# Mutating a minibinder against ribosomal silencing factor RsfS

A tryptophan on a β-strand is the landmark of this site on RsfS, a ribosomal silencing factor from Chitinophagaceae. The structures and binding effects described here are inferred by computation, not observed in experiments.

Target sequence: MHKKETKKNKQQLLCDVIADAISEKKGEDILQIDLGEVLETVTDYFIICHAKSNTQVKAIAENIIEKVKQDTDQNPIYKEGLTAANWILIDYFDVVVHIFQKDARDFYQLEDLWGDQNTVRLNK

Starting 74-residue minibinder: MSVEEMFKEALEEIDEEIAEEVLEAFYELVETGTKEAFREVYDLTHEKVAEVDEEGDIPNLLYTLGKRAYQESQ

This is the structural model for those sequences.
Amino acid sequence: MHKKETKKNKQQLLCDVIADAISEKKGEDILQIDLGEVLETVTDYFIICHAKSNTQVKAIAENIIEKVKQDTDQNPIYKEGLTAANWILIDYFDVVVHIFQKDARDFYQLEDLWGDQNTVRLNK
Amino acid sequence: MSVEEMFKEALEEIDEEIAEEVLEAFYELVETGTKEAFREVYDLTHEKVAEVDEEGDIPNLLYTLGKRAYQESQ
């Protein structure tokens, strides 16, 4: 078993736990970007979603943190934006999660930083 | 617009002394590409920028751009 493949599988499991946690709280337009397809020297993922209200954005973020802790025993290395919940960022080192209120997602268009290639839309 | 230009634009609304400190850390990150340099950028975004931007959008943008610069240097 190659060490690189084992690390990739663990990262995919983390992404799956996060995506499920987002879906449980009705997060919308979940986009997963595999940075290894964009920046060949990294093995990171970005996950982006939105919700209609700041209350829902916060609920999604809290559910992510809870489920990732339960399923993988990991805590974020960085989190910000929880008070206003207009845009919450949660970093698990190899996976970064962005939870936006819809208007903030439209304003920042963060996913454009990596272009349209190598993206996986998990639900609409 | 480049990652550098976006980073500088995000700092335009931040107190000048804080913005200069964060920008210096960003340039060190771009020059060196080290985890330690990136950690300085995110420490400053969390400890100083987040205190003056209650919405948290600017810290998140700076963190995202800093992480992008770190990743590009690998």
């Amino acid at each position: 078993m190659h060490k690189k493949e084992t690390k990739k599988n663990k990262q995919q499991l983390l992404c799956d736990v996060i995506a499920d946690a987002i879906s449980e709280k009705k997060g919308e337009d979940i986009l997963q970007i595999d940075l290894g397809e964009v920046l060949e020297t990294v093995t990171d993922y970005f996950i982006i979603c939105h919700a209609k209200s700041n209350t829902q954005v916060k609920a999604i973020a809290e559910n992510i943190i809870e489920k990732v802790k339960q399923d993988t025993d990991q805590n974020p290395i960085y989190k910000e934006g929880l008070t206003a919940a207009n845009w919450i960022l949660i970093d698990y080192f190899d996976v970064v999660v962005h939870i936006f209120q819809k208007d903030a997602r439209d304003f920042y268009q963060l996913e454009d930083l990596w272009g349209d290639q190598n993206t996986v839309r998990l639900n609409k | 617009m480049s990652v550098e230009e976006m980073f500088k634009e995000a700092l335009e609304e931040i107190d000048e002394e804080i913005a200069e400190e964060v920008l210096e850390a960003f340039y060190e990150l771009v020059e060196t590409g080290t985890k330690e340099a990136f950690r300085e950028v995110y420490d400053l975004t969390h400890e100083k920028v987040a205190e003056v931007d209650e919405e948290g959008d600017i810290p998140n943008l700076l963190y995202t751009l800093g992480k992008r610069a770190y990743q590009e240097s690998q």

The binder lays helix 4 across that tryptophan, target W87, with helix 3 alongside. Each candidate is made from the parent sequence, meaning the best design so far, and compared with it.

## K67→R and R68→E

Mutating helix 4 with K67→R and R68→E gives a candidate that ranks lower. R67 keeps lysine's salt bridge to target D91 and adds contacts. E68 hydrogen-bonds to target W114, but gives up arginine's packing there and its bond to the target L113 backbone. That trade may be the cost, though neither mutation is tested alone.

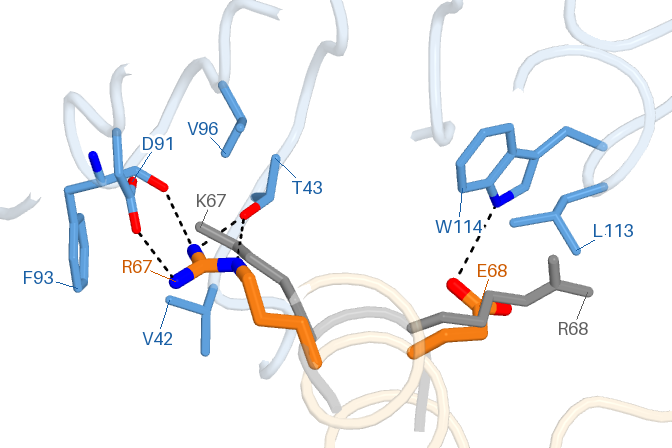
K67→R and R68→E near target D91, L113 and W114, with old side chains gray, new ones orange and target residues blue. These views use one predicted model apiece and draw its polar contacts as dashes; the text goes by what most predictions agree on, which may be fewer bonds.

## Y42→F

Y42→F, in helix 3, ranks about level and is not kept. Either ring rests against target Y78, suggesting that the hydroxyl adds little in this parent sequence.

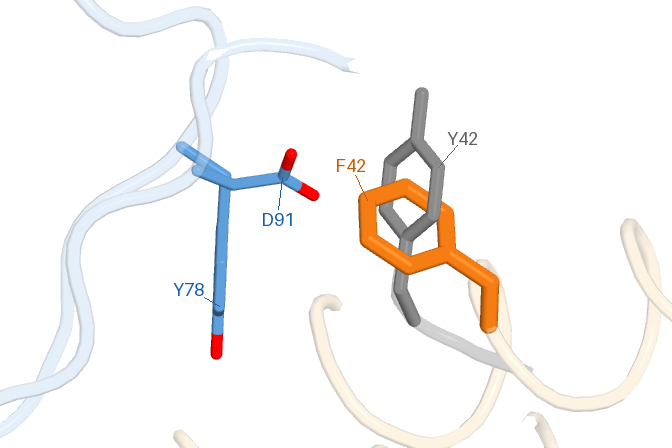
Y42→F beside target Y78 and D91.

## M6→L and E72→Q

Together, M6→L in helix 1 and E72→Q in helix 4 are a predicted loss. Leucine only grazes target L113, where methionine packs, and glutamine drops glutamate's contact with target L39. Thinner packing at either spot could be responsible.

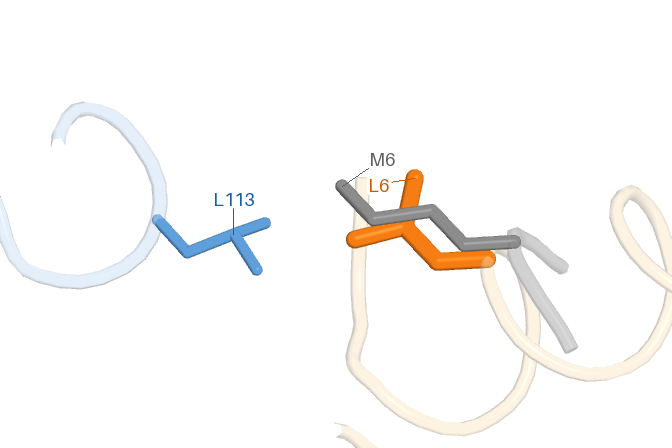
M6→L next to target L113.

## L61→Y and T64→V

The helix 4 pair L61→Y and T64→V is predicted to stabilize the complex greatly. Where leucine meets only target W87, the larger tyrosine also reaches Y108 and L110. Valine replaces threonine's hydroxyl with a methyl, leaving target H98, keeping L110 and adding F46, W87 and W114.

Both plausibly fit this aromatic, nonpolar surface better, so the credit cannot be divided. Elsewhere, binder Y42 gains a hydrogen bond to target D91. Both mutations are carried forward.

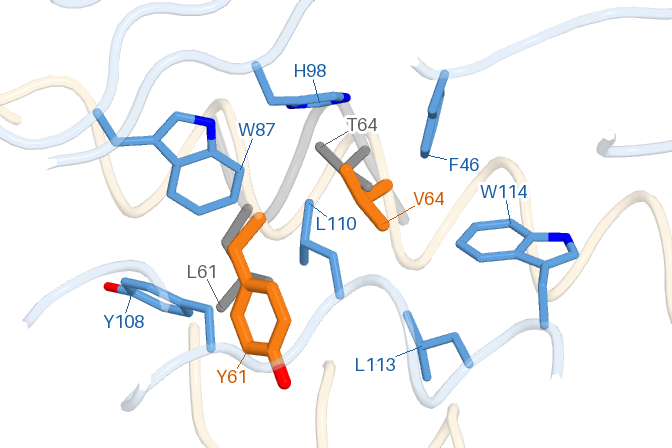
L61→Y and T64→V among target F46, W87, Y108, L110 and W114.

## F38→M

With F38→M in helix 3, the candidate scores below the parent sequence. Phenylalanine leans on target L39, whereas methionine finds no lasting contact. The rigid ring probably fills this space better than a flexible chain.

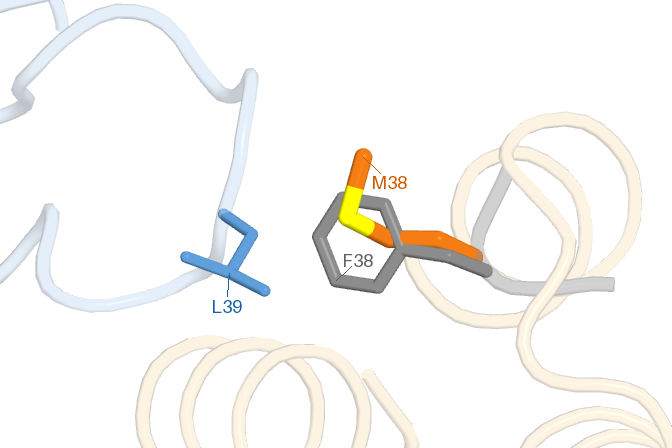
F38→M near target L39.

## E55→R

The loop mutation E55→R ranks far worse. Glutamate lies against target A84, while arginine merely brushes target N86. Binder F38, Y42 and Y70 also lose contacts, so the charge reversal may unsettle the binder's whole placement.

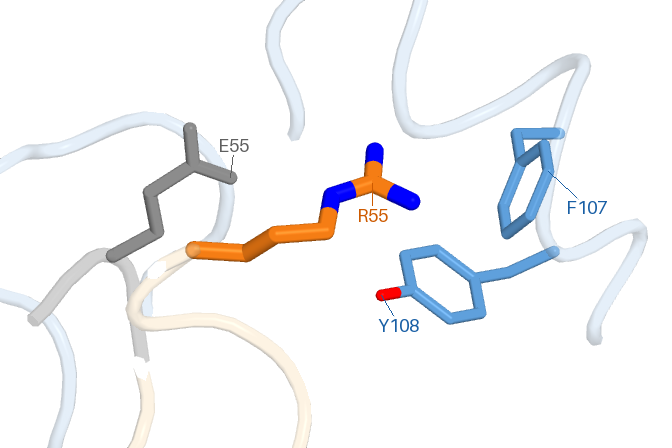
E55→R with target F107 and Y108, the old binder superimposed on the new pose.

## M6→V

M6→V is predicted to destabilize the complex. The short, branched valine loses methionine's contact with target L113. Valine is also a poorer helix former, so the cost could lie within helix 1 itself.

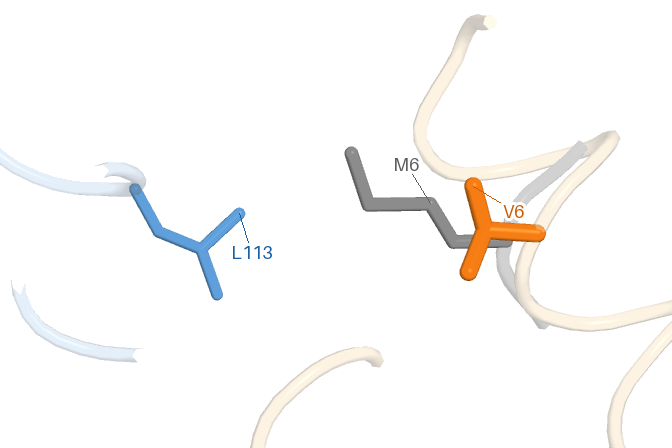
M6→V and target L113.

## N60→I and R68→I

Combining N60→I and R68→I in helix 4 brings a large predicted loss. Position 60 still meets target E80, W87 and L89, and position 68 still meets target W114. However, isoleucine's side chain cannot make their hydrogen bonds to the target backbone at W87 and L113. Packing alone seems a poor substitute, though each mutation's share is unknown.

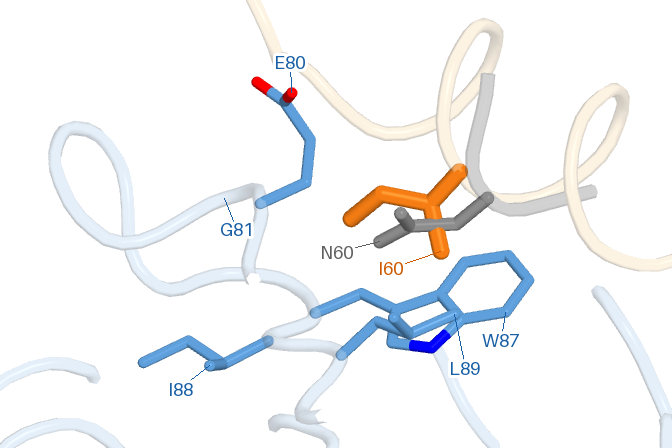
N60→I against target E80, W87 and L89.

## H46→I and R68→I

Paired with H46→I in helix 3, R68→I gives a candidate that scores far below the parent sequence. I46 stays against target Y78 without histidine's hydrogen bond, and I68 again lacks the bond to target L113. Suspicion falls on the shared R68→I, but both of its partners also remove polar contacts.

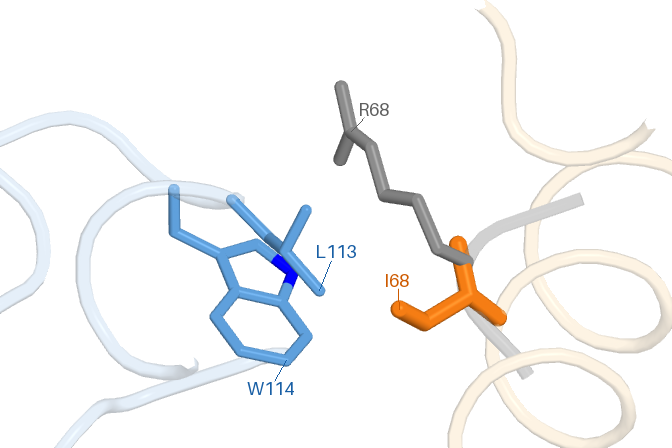
R68→I beside target L113 and W114.

## K67→V

K67→V, in helix 4, ranks higher and joins the parent sequence. By this stage, lysine forms a salt bridge with target D44 and runs along target L35, V38 and F46. Valine gives up the bridge and nestles against target V42 and F46. A compact hydrophobic group probably suits these nonpolar neighbours better than a charged one.

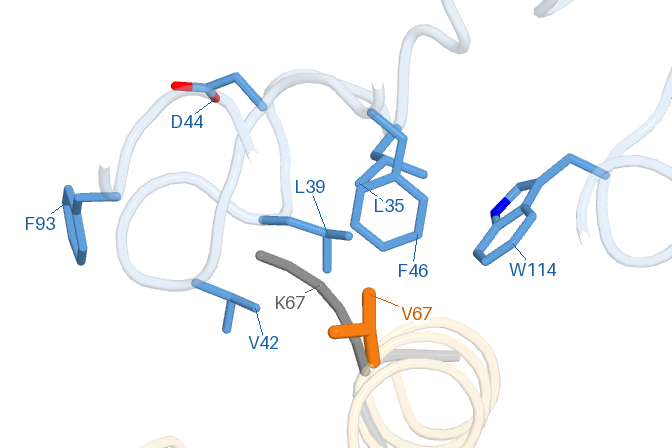
K67→V among target L35, V42, D44 and F46.

## K35→R and R68→F

K35→R in helix 3 plus R68→F in helix 4 is predicted to destabilize the complex severely. Binder position 35 moves from target T41 to new contacts, including a salt bridge with target D91. Meanwhile binder Y42 loses its bond to D91, and binder H46 leaves target Y78. F68 covers target L113 and W114 but cannot bond to the backbone. Competition for D91, the missing backbone bond, or both could outweigh the additions.

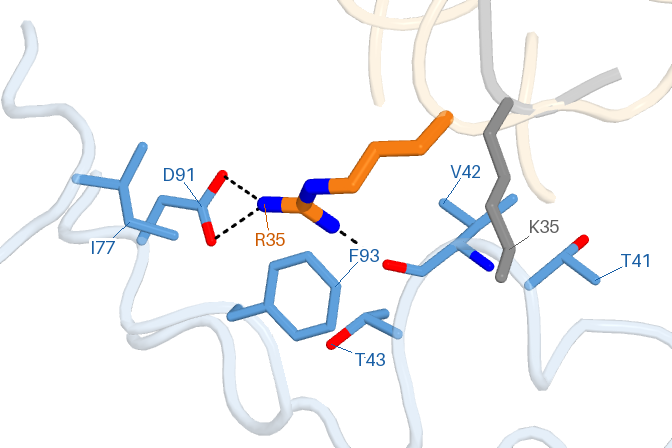
K35→R with target T41, V42, D91 and F93, the old binder overlaid on the new pose.

## G56→S and Q71→R

The candidate carrying G56→S in the loop and Q71→R in helix 4 ranks worse. Glycine skims target E80 and G81, and serine makes no persistent contact. Arginine packs against target L39 and W114 but lacks glutamine's hydrogen bonds to W114 and the target L35 backbone. Those bonds may matter, as may glycine's backbone freedom.

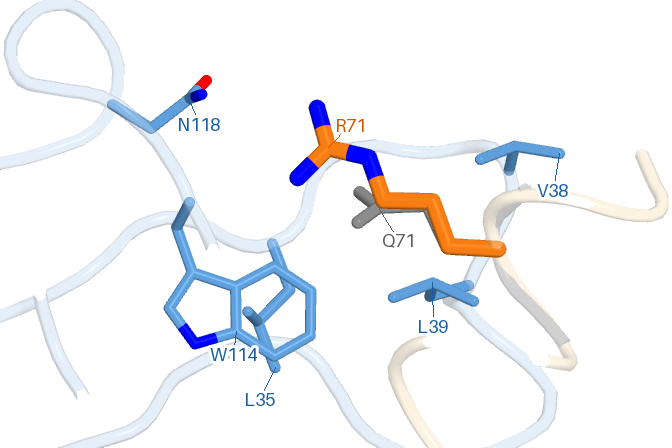
Q71→R near target L35, L39 and W114.

## M6→Y

M6→Y leaves the ranking essentially unchanged and is not adopted. Like valine, tyrosine loses the contact with target L113, so that contact alone does not explain the outcomes at this position.

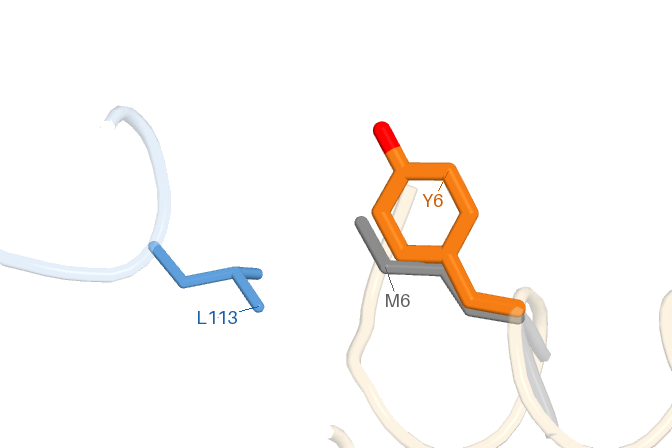
M6→Y and target L113.

## D57→E and Q74→F

D57→E in helix 4 with Q74→F at the C-terminus gives no clear predicted gain or loss. The longer glutamate preserves aspartate's contacts with target N86, W87 and Y108 and adds a hydrogen bond to Y108. Binder Q74 hardly reaches target L39, and phenylalanine finds no stable partner. The parent sequence stays.

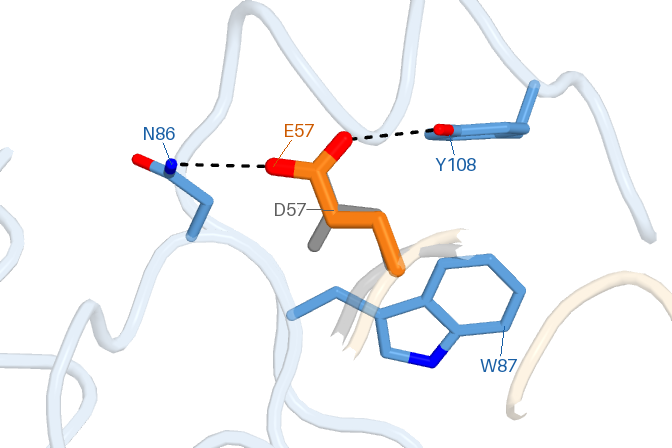
D57→E beside target N86, W87 and Y108.

## F38→N and Y42→F

In helix 3, F38→N with Y42→F ranks far lower. Asparagine trades the ring's packing on target V42 for contact with target T41, including a backbone hydrogen bond. F42 lacks the hydroxyl that bonds to target D91. The earlier neutral Y42→F predates that bond, so F38→N cannot take all the blame by default.

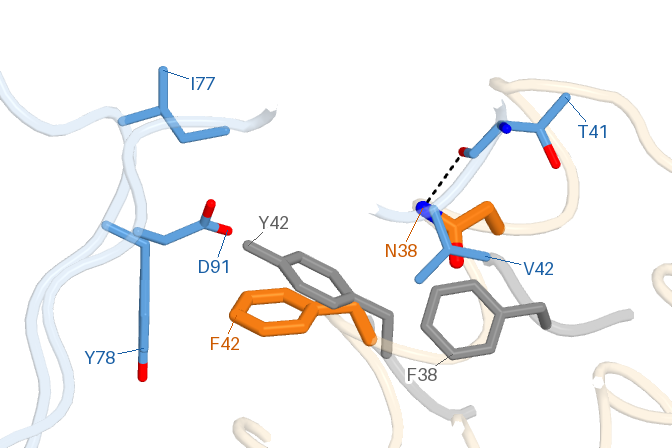
F38→N and Y42→F near target T41, V42, Y78 and D91.

## K35→L

K35→L, in helix 3, scores on a par with the parent sequence and is not kept. Both side chains rest on target T41, suggesting that this contact needs no charge.

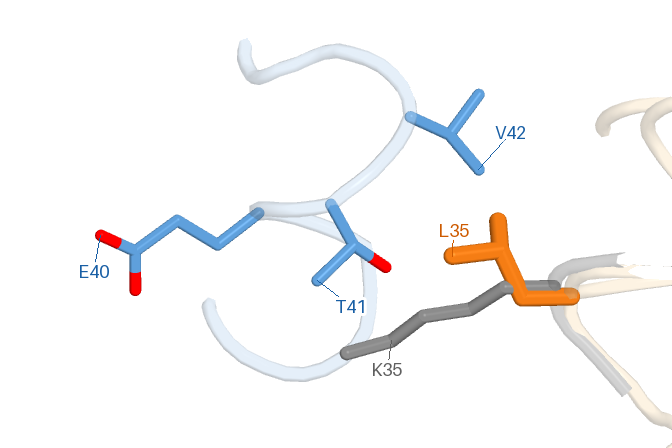
K35→L alongside target E40, T41 and V42.

## The design with L61→Y, T64→V and K67→V

The best design carries these three helix 4 mutations. It ranks far above the start, and its interface is predicted with confidence.

Final sequence: MSVEEMFKEALEEIDEEIAEEVLEAFYELVETGTKEAFREVYDLTHEKVAEVDEEGDIPNYLYVLGVRAYQESQ

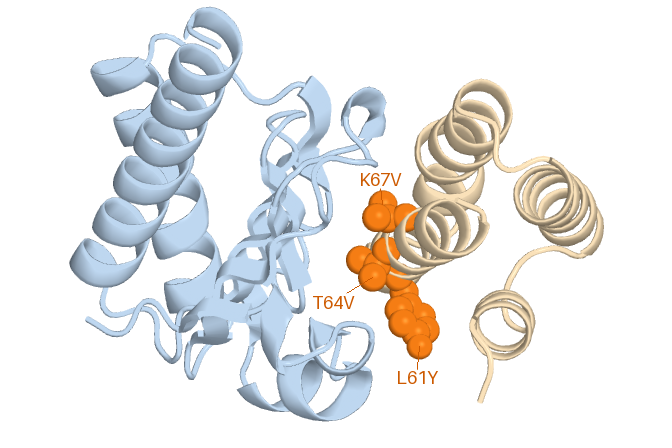
The final complex, with the target pale blue, the binder pale orange and side chains changed from the start as orange spheres.

## What RsfS wants from a binder

The predictions favor a hydrophobic face on binder helix 4. That means tyrosine at 61 against target W87, Y108 and L110, and compact valines at 64 and 67 around target F46.

Around this face they favor keeping hydrogen-bonding side chains. Binder N60, R68 and Q71 reach the target backbone, while binder Y42 and H46 engage target D91 and Y78, respectively. Their individual value is less certain, because the losses all come from paired mutations. Single mutations support keeping phenylalanine at binder 38 and glutamate at 55, whereas 35 tolerates leucine.

The predictions argue against arginine at binder 55, valine at 6, and replacing those hydrogen-bonding residues with purely hydrophobic ones. Be especially wary of changing binder R68, since every candidate that does so ranks lower.